A lysine on a helix of the Roseburia anti-sigma factor antagonist stands out at this binding site, offering both a charged tip and a long aliphatic stem. Around it lie serines, glycines and isoleucines.

Target sequence: MEAAYRKEADCMIVPMPREVDHHVAGNMSREIDLLAESWHVHRIVFDFAGTDFMDSSGIGILIGRKKTMDMHAGKVTAVNLGERVYKIFEKSGLFQIISLEEEEK

Starting minibinder, 90 residues: MSKKEKEELKKLEELLKEFRELAEKAMVGNDKKALEEAADLYLKVYREGVRFASFLIKVFDQMAEIRDKYGLPNEPIDAFFELVIEKDDQ

Co-folded model of the target and the binder:
């Protein structure tokens, strides 16, 4: 099962793929925008539990959705960062604009 | 807006203008020195911390605008962030 986007209350949960790169970024951005609008979500949660790597295309997915949600007073957060993705967030500066959510369990 | 906040906003605008010039040289001209200088500028602002929290967004937007204007692939943007990560690991 590829990405299975979920709506939980006013939150959209986006499972990120194993590698977040140019091969997936365009399609993911379009799918997320369509579903977020159709579902009228106020929060997008990027779930990195299955993700090993992310490049600038992945950063672009996150930035683009942050900009869109800011226009509607919404939120963008991330959960389940593995060690490598956490380092990318830290060193690229993404923590300045995207908050970690605490694990729910 | 306070006088201090106005001064900081003006500084940010000046830094983004400087970044834009370096990024264009780096991406369009394949200029490695400009890429190094752009990464150094980014890291300087990043290490100054929370005061420039939106700087990443503006940096990415500028590189994306340059990419689109000149029909470039994503590779120069990838190279920039890889360089930033390498330099910050030192």

That lysine is the target's Lys91. Binder helix 4 runs from target Ser56 toward it, helix 3 covers target Ile63, and helix 2 hydrogen bonds to the backbone on either side of the lysine. Every structure here, and every gain, loss or tie, is computed rather than measured. Replacements are always in the binder, and each variant is made from and compared with the reference, the best design so far.

## Variant 1

At a glance, asparagine 74 to tyrosine, phenylalanine 81 to tyrosine and aspartate 89 to glutamine seem to hurt predicted binding badly. The original residues hydrogen bond to target Ser57, rest against Ile59, and pair with Lys87 and Lys91, respectively. The variant cannot be placed reliably on the target, and no single replacement can be blamed.

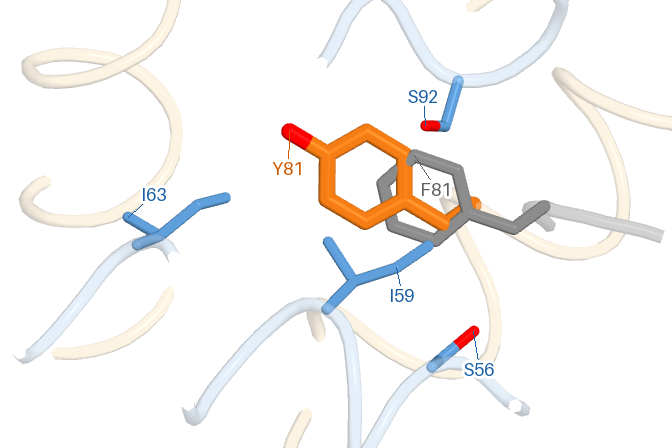
Phenylalanine 81 to tyrosine, with the old side chain gray, the new one orange, and target Ser56, Ile59, Ile63 and Ser92 blue. Throughout, dashed lines are the polar contacts of just the one model drawn; the text follows the consensus of the predictions, so the two can differ.

## Variant 2

Glycine 49 to tyrosine, isoleucine 57 to valine and aspartate 78 to phenylalanine, against this target: strongly unfavorable in the model. No dependable complex emerges. Phenylalanine cannot keep the hydrogen bonds from binder Asp78 to target Ser56, and valine has less reach toward target Ile63, Lys67 and Ile97; either could contribute. The start remains the reference.

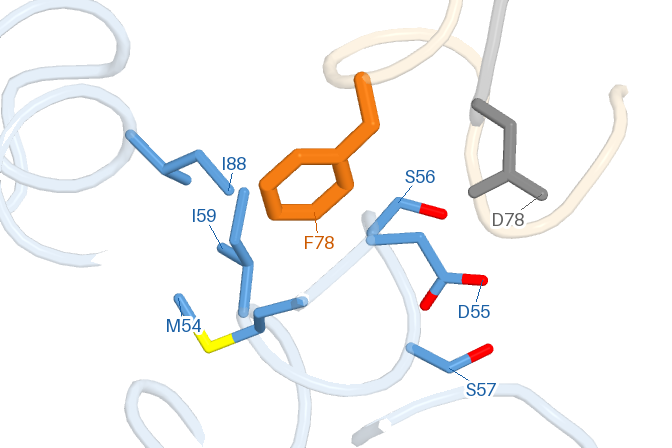
Aspartate 78 to phenylalanine, laid onto the earlier design's pose, near target Asp55, Ser56 and Ser57.

## Variant 3

Were the binder to take on lysine 6 to arginine, alanine 64 to valine and aspartate 88 to alanine, the expected result would be a large improvement in binding. Positions 6 and 64 make no lasting target contact before or after. Binder Ala88 gives up a salt bridge to target Lys91 but still leans on it. Binder Leu56 now meets target Ile63, and binder Ile85 meets target Ile88, suggesting a closer hydrophobic fit, though its cause is not isolated. All three replacements are carried forward.

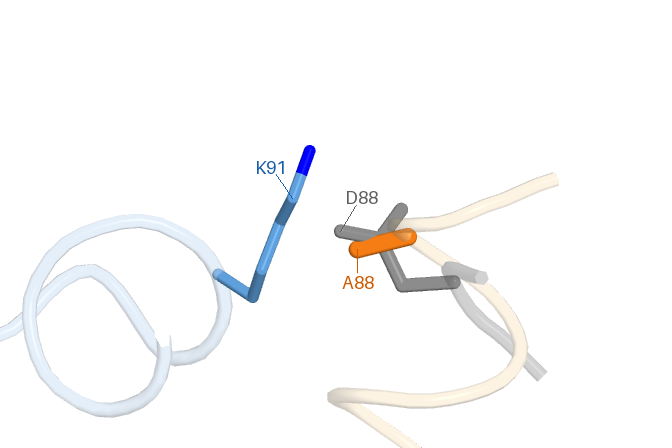
Aspartate 88 to alanine beside target Lys91.

## Variant 4

The model estimates that asparagine 30 to glycine with phenylalanine 81 to tyrosine boosts binding. Position 30, in a loop, has no consistent target contact either way. Binder Tyr81 keeps the ring against target Ile59 and extends to Ser56, while binder Leu56 picks up target Gly93. Tyrosine's longer reach may help, although it also appears in variant 1 and is never tested alone. This becomes the reference.

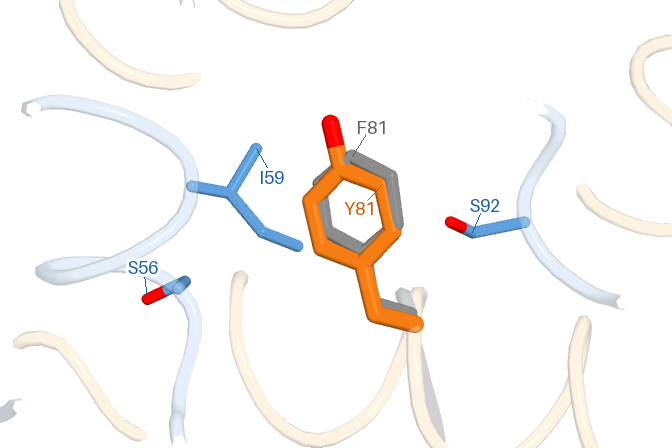
Phenylalanine 81 to tyrosine among target Ser56, Ile59 and Ser92.

## Variant 5

Changing isoleucine 57 to phenylalanine and isoleucine 77 to threonine hurts predicted binding. Phe57 keeps its predecessor's partners and adds target Lys66, and Thr77 still touches target Ser56. However, binder Leu56 loses target Gly93 and Leu94, so the cost may lie in neighboring packing.

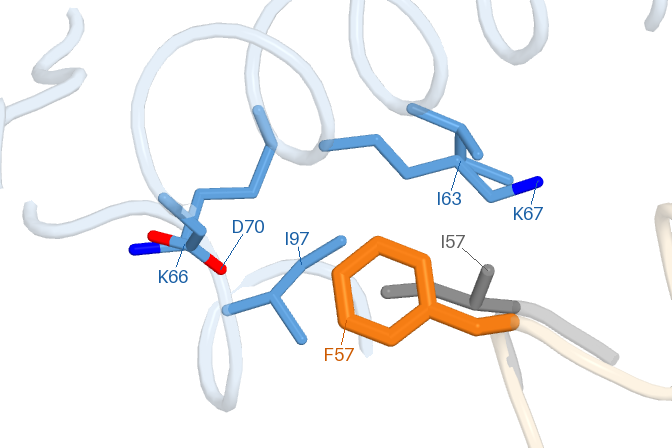
Isoleucine 57 to phenylalanine near target Ile63, Lys66, Lys67 and Ile97.

## Variant 6

Predicted binding after tyrosine 81 to valine and alanine 88 to glutamate: sharply reduced, tentatively. The model settles on no trustworthy arrangement. Valine is probably too short to span target Ser56 and Ile59 as the ring does, but its effect cannot be separated from that of returning an acid beside target Lys91.

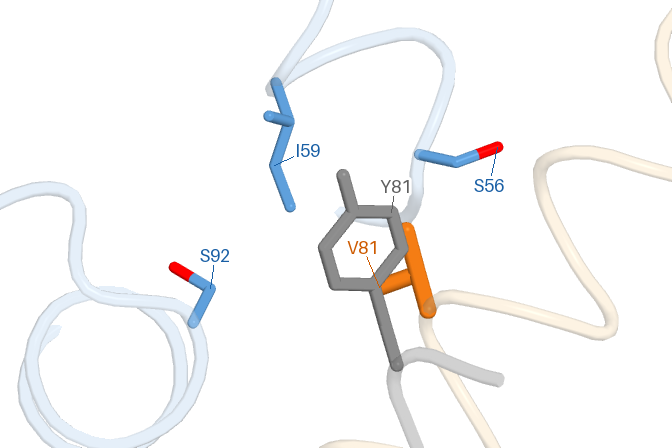
Tyrosine 81 to valine with target Ser56, Ile59 and Ser92.

## Variant 7

On a first look, tyrosine 46 to lysine, isoleucine 77 to tyrosine and tyrosine 81 to phenylalanine seem to weaken modelled binding greatly. Lys46 preserves the hydrogen bond to the backbone of target Glu90. Positions 77 and 81 both let go of target Ser56, with Tyr77 only grazing target Gly60, and binder Ile57 loses target Ile63. The fit appears to loosen across several helices.

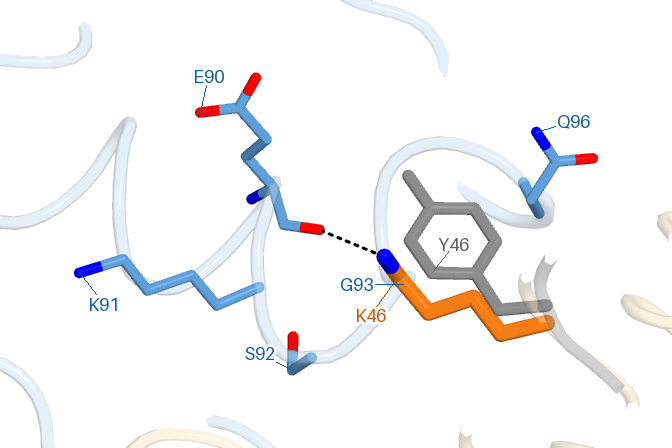
Tyrosine 46 to lysine beside target Glu90 through Gly93.

## Variant 8

Isoleucine 57 to methionine and isoleucine 85 to tryptophan, against this target: essentially no predicted effect. Met57 holds target Ile63 and Ile97 but drops Lys67. Trp85 trades contact with target Lys87 for a hydrogen bond to Ser92. Elsewhere, binder Asn74 gains a hydrogen bond to target His22, while binder Asp89 loses its salt bridge to target Lys87. These changes plausibly cancel, and the reference stays.

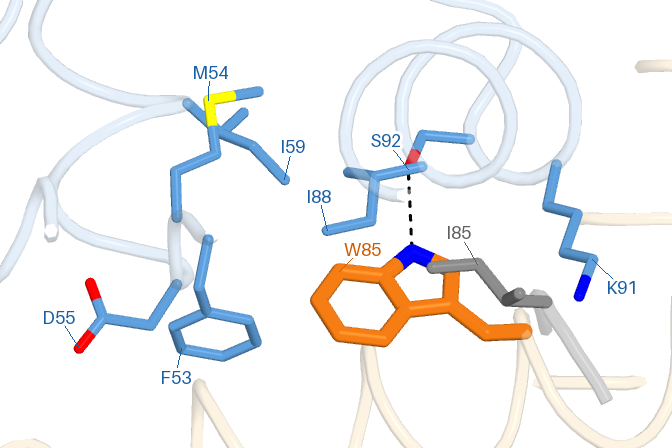
Isoleucine 85 to tryptophan near target Ile88, Lys91 and Ser92.

## Variant 9

With tyrosine 46 to lysine, leucine 56 to lysine and tyrosine 81 to phenylalanine, the binder would be expected to suffer a large loss of binding. Binder Leu56 normally nestles against target Ile63, Gly93 and Leu94, where burying a charge should be costly. That remains an inference, since the variant has no reliable docked structure.

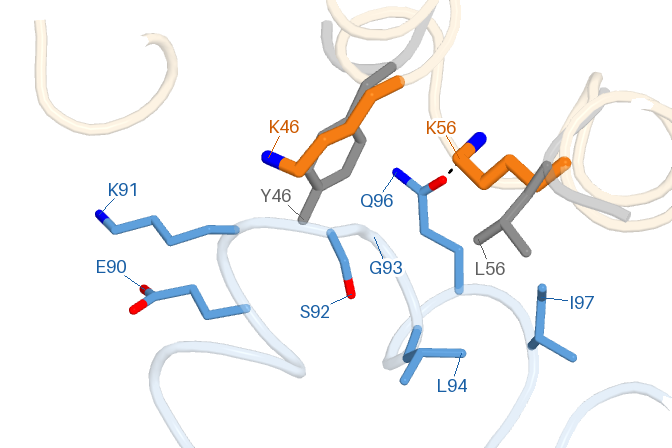
Leucine 56 to lysine and tyrosine 46 to lysine around target Glu90, Gly93 and Leu94.

## Variant 10

By the model's estimate, isoleucine 85 to valine with alanine 88 to isoleucine greatly diminishes binding. Both new side chains touch target Lys91, but Val85 no longer reaches target Lys87 or Ile88, and the salt bridge from binder Asp89 to target Lys87 disappears. Extra bulk at binder position 88 may hold the end of helix 4 away.

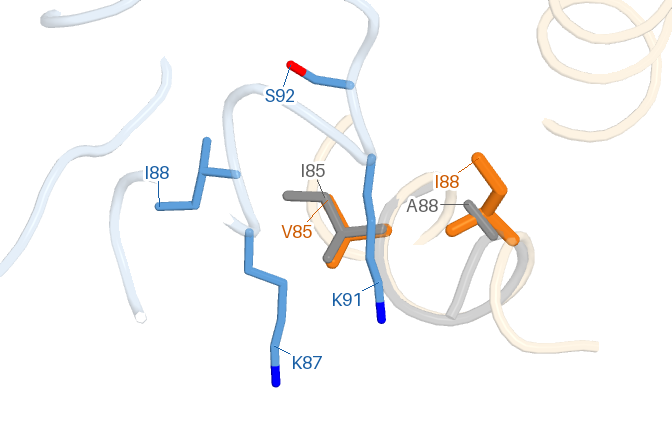
Isoleucine 85 to valine and alanine 88 to isoleucine near target Lys87, Ile88 and Lys91.

## Variant 11

The combination of tyrosine 46 to tryptophan, phenylalanine 60 to tryptophan and aspartate 61 to phenylalanine severely harms predicted binding, leaving the binder's placement uncertain. In the reference, binder Phe60 lies over target Gly60, between Ile59 and Ile63, where a larger ring may not fit. Phe61 also cannot form the aspartate's salt bridge to target Lys67.

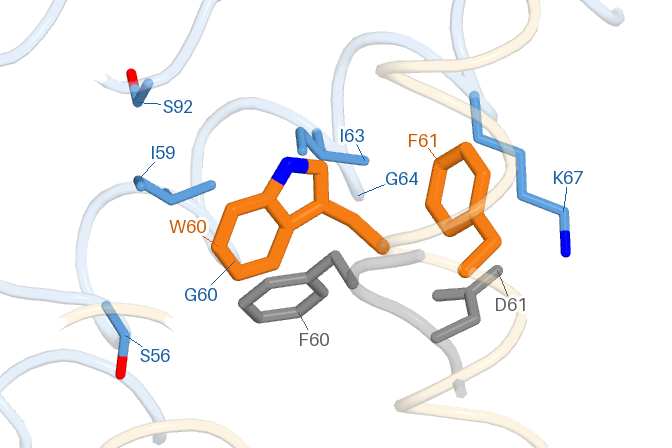
Phenylalanine 60 to tryptophan and aspartate 61 to phenylalanine near target Gly60, Ile63 and Lys67.

## Variant 12

After alanine 53 to glutamine, aspartate 61 to isoleucine and alanine 88 to serine, computed binding looks much reduced. Gln53 reaches target Gln96, Ile61 exchanges the salt bridge to target Lys67 for contact with Ile63, and the Ser88 backbone hydrogen bonds to target Lys91. The whole binder shifts, and its Tyr42 and Tyr46 lose their original hydrogen bonds to the target backbone. The new contacts apparently do not compensate.

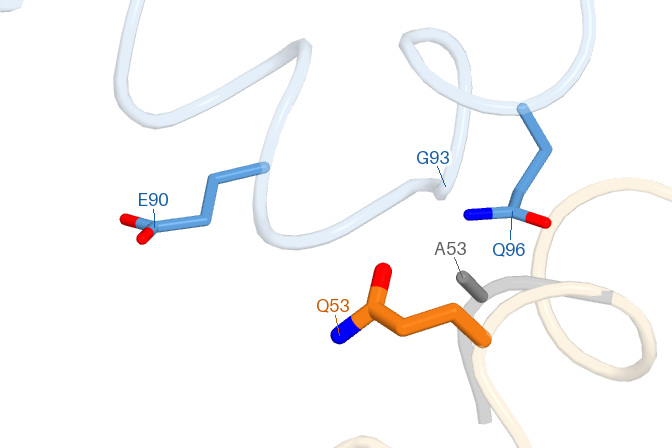
Alanine 53 to glutamine, with the old binder laid onto the new pose, near target Glu90, Gly93 and Gln96.

## Variant 13

On a quick reading, isoleucine 57 to tyrosine with isoleucine 85 to valine seems neutral for predicted binding. Tyr57 retains target Ile63, Lys67 and Ile97, while Val85 loses target Ile88 but keeps Lys87 and Lys91. Valine being tolerated here points suspicion at the position 88 isoleucine in variant 10, without proving it responsible. The reference is unchanged.

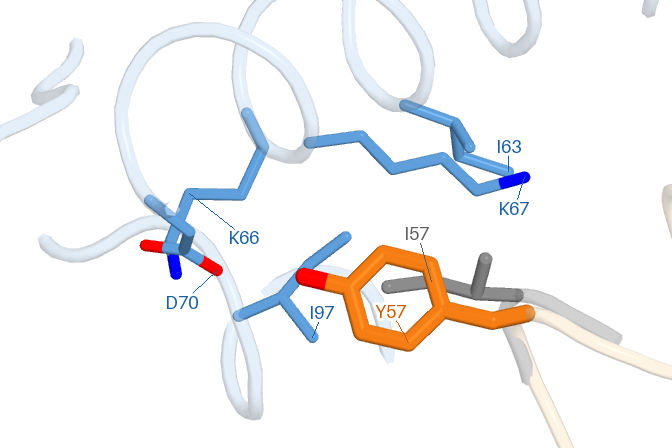
Isoleucine 57 to tyrosine near target Ile63, Lys67 and Ile97.

## Variant 14

Leucine 56 to asparagine and isoleucine 85 to tyrosine, facing this target: predicted to be highly unfavorable. Asn56 hydrogen bonds to target Gln96 and the Gly93 backbone, but gives up leucine's nonpolar contacts, probably a poor exchange on this hydrophobic patch. Tyr85 touches target Lys91 and Ser92 while leaving Lys87 and Ile88, which may add to the loss.

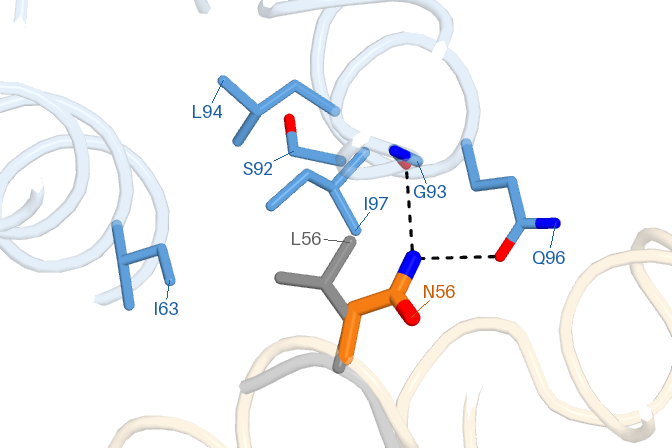
Leucine 56 to asparagine among target Ile63, Gly93, Leu94 and Gln96.

## Variant 15

Were the binder to adopt tyrosine 46 to tryptophan, phenylalanine 52 to serine and isoleucine 85 to aspartate, predicted binding would fall steeply. Trp46 loses the hydrogen bond to the backbone of target Glu90, Ser52 cannot cover target Gly93 and Gln96 as the ring does, and Asp85 retains only target Lys91. Binder Leu56 also comes off target Ile63 and Leu94, consistent with a broad loss of packing.

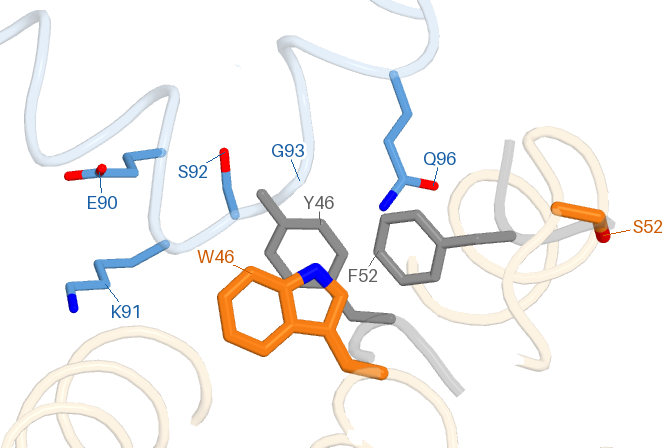
Tyrosine 46 to tryptophan and phenylalanine 52 to serine near target Glu90, Gly93 and Gln96.

## Variant 16

The calculation suggests that tyrosine 46 to glutamine, phenylalanine 60 to leucine and aspartate 78 to asparagine greatly reduce binding. Gln46 merely brushes target Glu90 through Gly93, and Leu60 keeps target Ile63 without Ile59 or Gly60. Asn78 removes a like charge near target Asp55 and still bonds to Ser56, but no longer to its backbone. Any electrostatic relief seems outweighed.

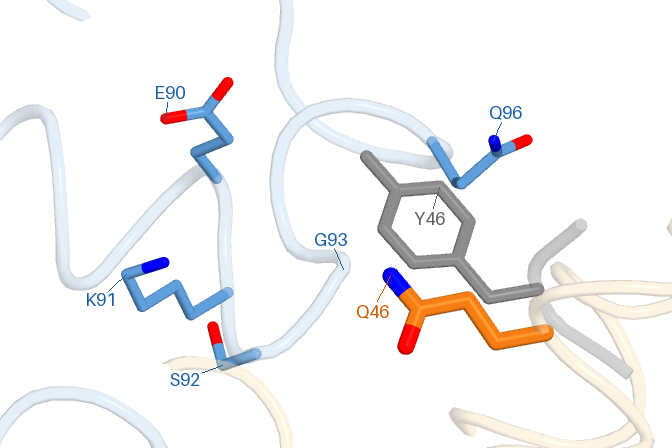
Tyrosine 46 to glutamine beside target Glu90 through Gly93.

## Variant 17

Changing asparagine 74 to tyrosine, aspartate 78 to lysine and alanine 88 to proline badly hurts computed binding. Lysine might complement target Asp55, but it cannot accept hydrogen bonds from target Ser56 as aspartate can, and proline may distort the end of binder helix 4. With no credible complex to inspect, the cause stays unresolved.

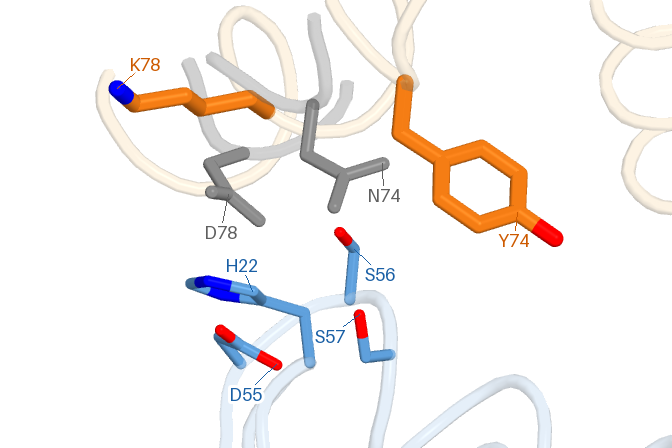
Aspartate 78 to lysine and asparagine 74 to tyrosine near target His22, Asp55, Ser56 and Ser57.

## Variant 18

Modelled binding after phenylalanine 52 to asparagine, phenylalanine 60 to histidine and aspartate 78 to serine: provisionally, far weaker. Asn52 falls out of regular contact, His60 touches only target Ile63, and Ser78 bonds to target Ser56 but misses its backbone. As in variant 16, the replacements at 60 and 78 preserve only part of what the originals do.

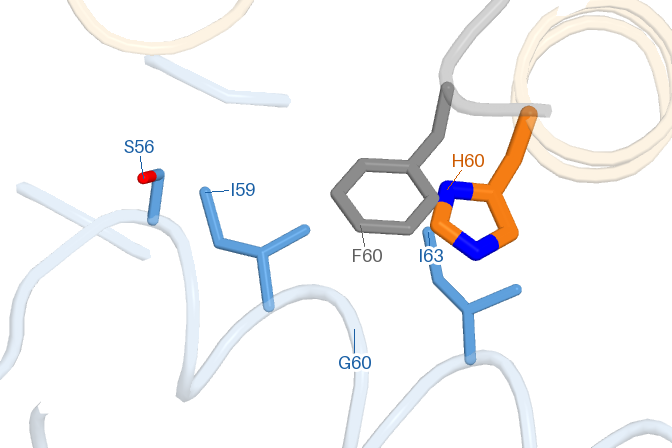
Phenylalanine 60 to histidine near target Ile59, Gly60 and Ile63.

## What the target wants

The best design is variant 4, predicted to bind far better than the start and with a confidently modelled interface. It carries lysine 6 to arginine, asparagine 30 to glycine, alanine 64 to valine, phenylalanine 81 to tyrosine and aspartate 88 to alanine.

Final sequence: MSKKEREELKKLEELLKEFRELAEKAMVGGDKKALEEAADLYLKVYREGVRFASFLIKVFDQMVEIRDKYGLPNEPIDAFYELVIEKADQ

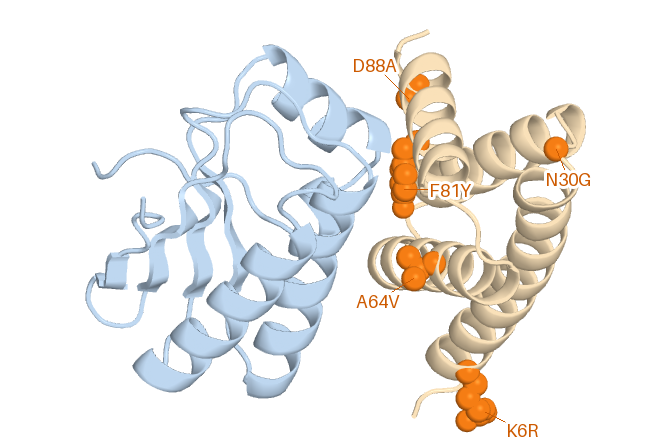
The final complex, with the target pale blue, the binder pale orange and the side chains that differ from the start as orange spheres.

The predictions favor a hydrophobic face on binder helix 3: Phe52 over target Gly93 and Gln96, Leu56 against target Ile63 and Leu94, and Phe60 over target Gly60. Binder position 57 is more flexible, with methionine and tyrosine appearing in neutral variants, though phenylalanine and valine appear in poorer ones. On helix 4, the favored set is Ile77 and Tyr81 at target Ser56, a nonpolar side chain at 85 along target Lys91, and a small alanine at 88.

Around that packing, the predictions favor keeping the polar anchors. Binder Tyr42 and Tyr46 bond to the target backbone at Ser92 and Glu90, binder Asp78 holds target Ser56 despite the nearby acid, and binder Asp61 and Asp89 pair with target lysines.

Because replacements always come in groups, the warnings are inferences. The predictions argue against polar residues at binder positions 52 and 56, replacing Tyr46, Phe60, Asp61 or Asp78, losing the ring at 81, and enlarging position 88. An added hydrogen bond or salt bridge does not appear worth pursuing at the expense of close nonpolar packing.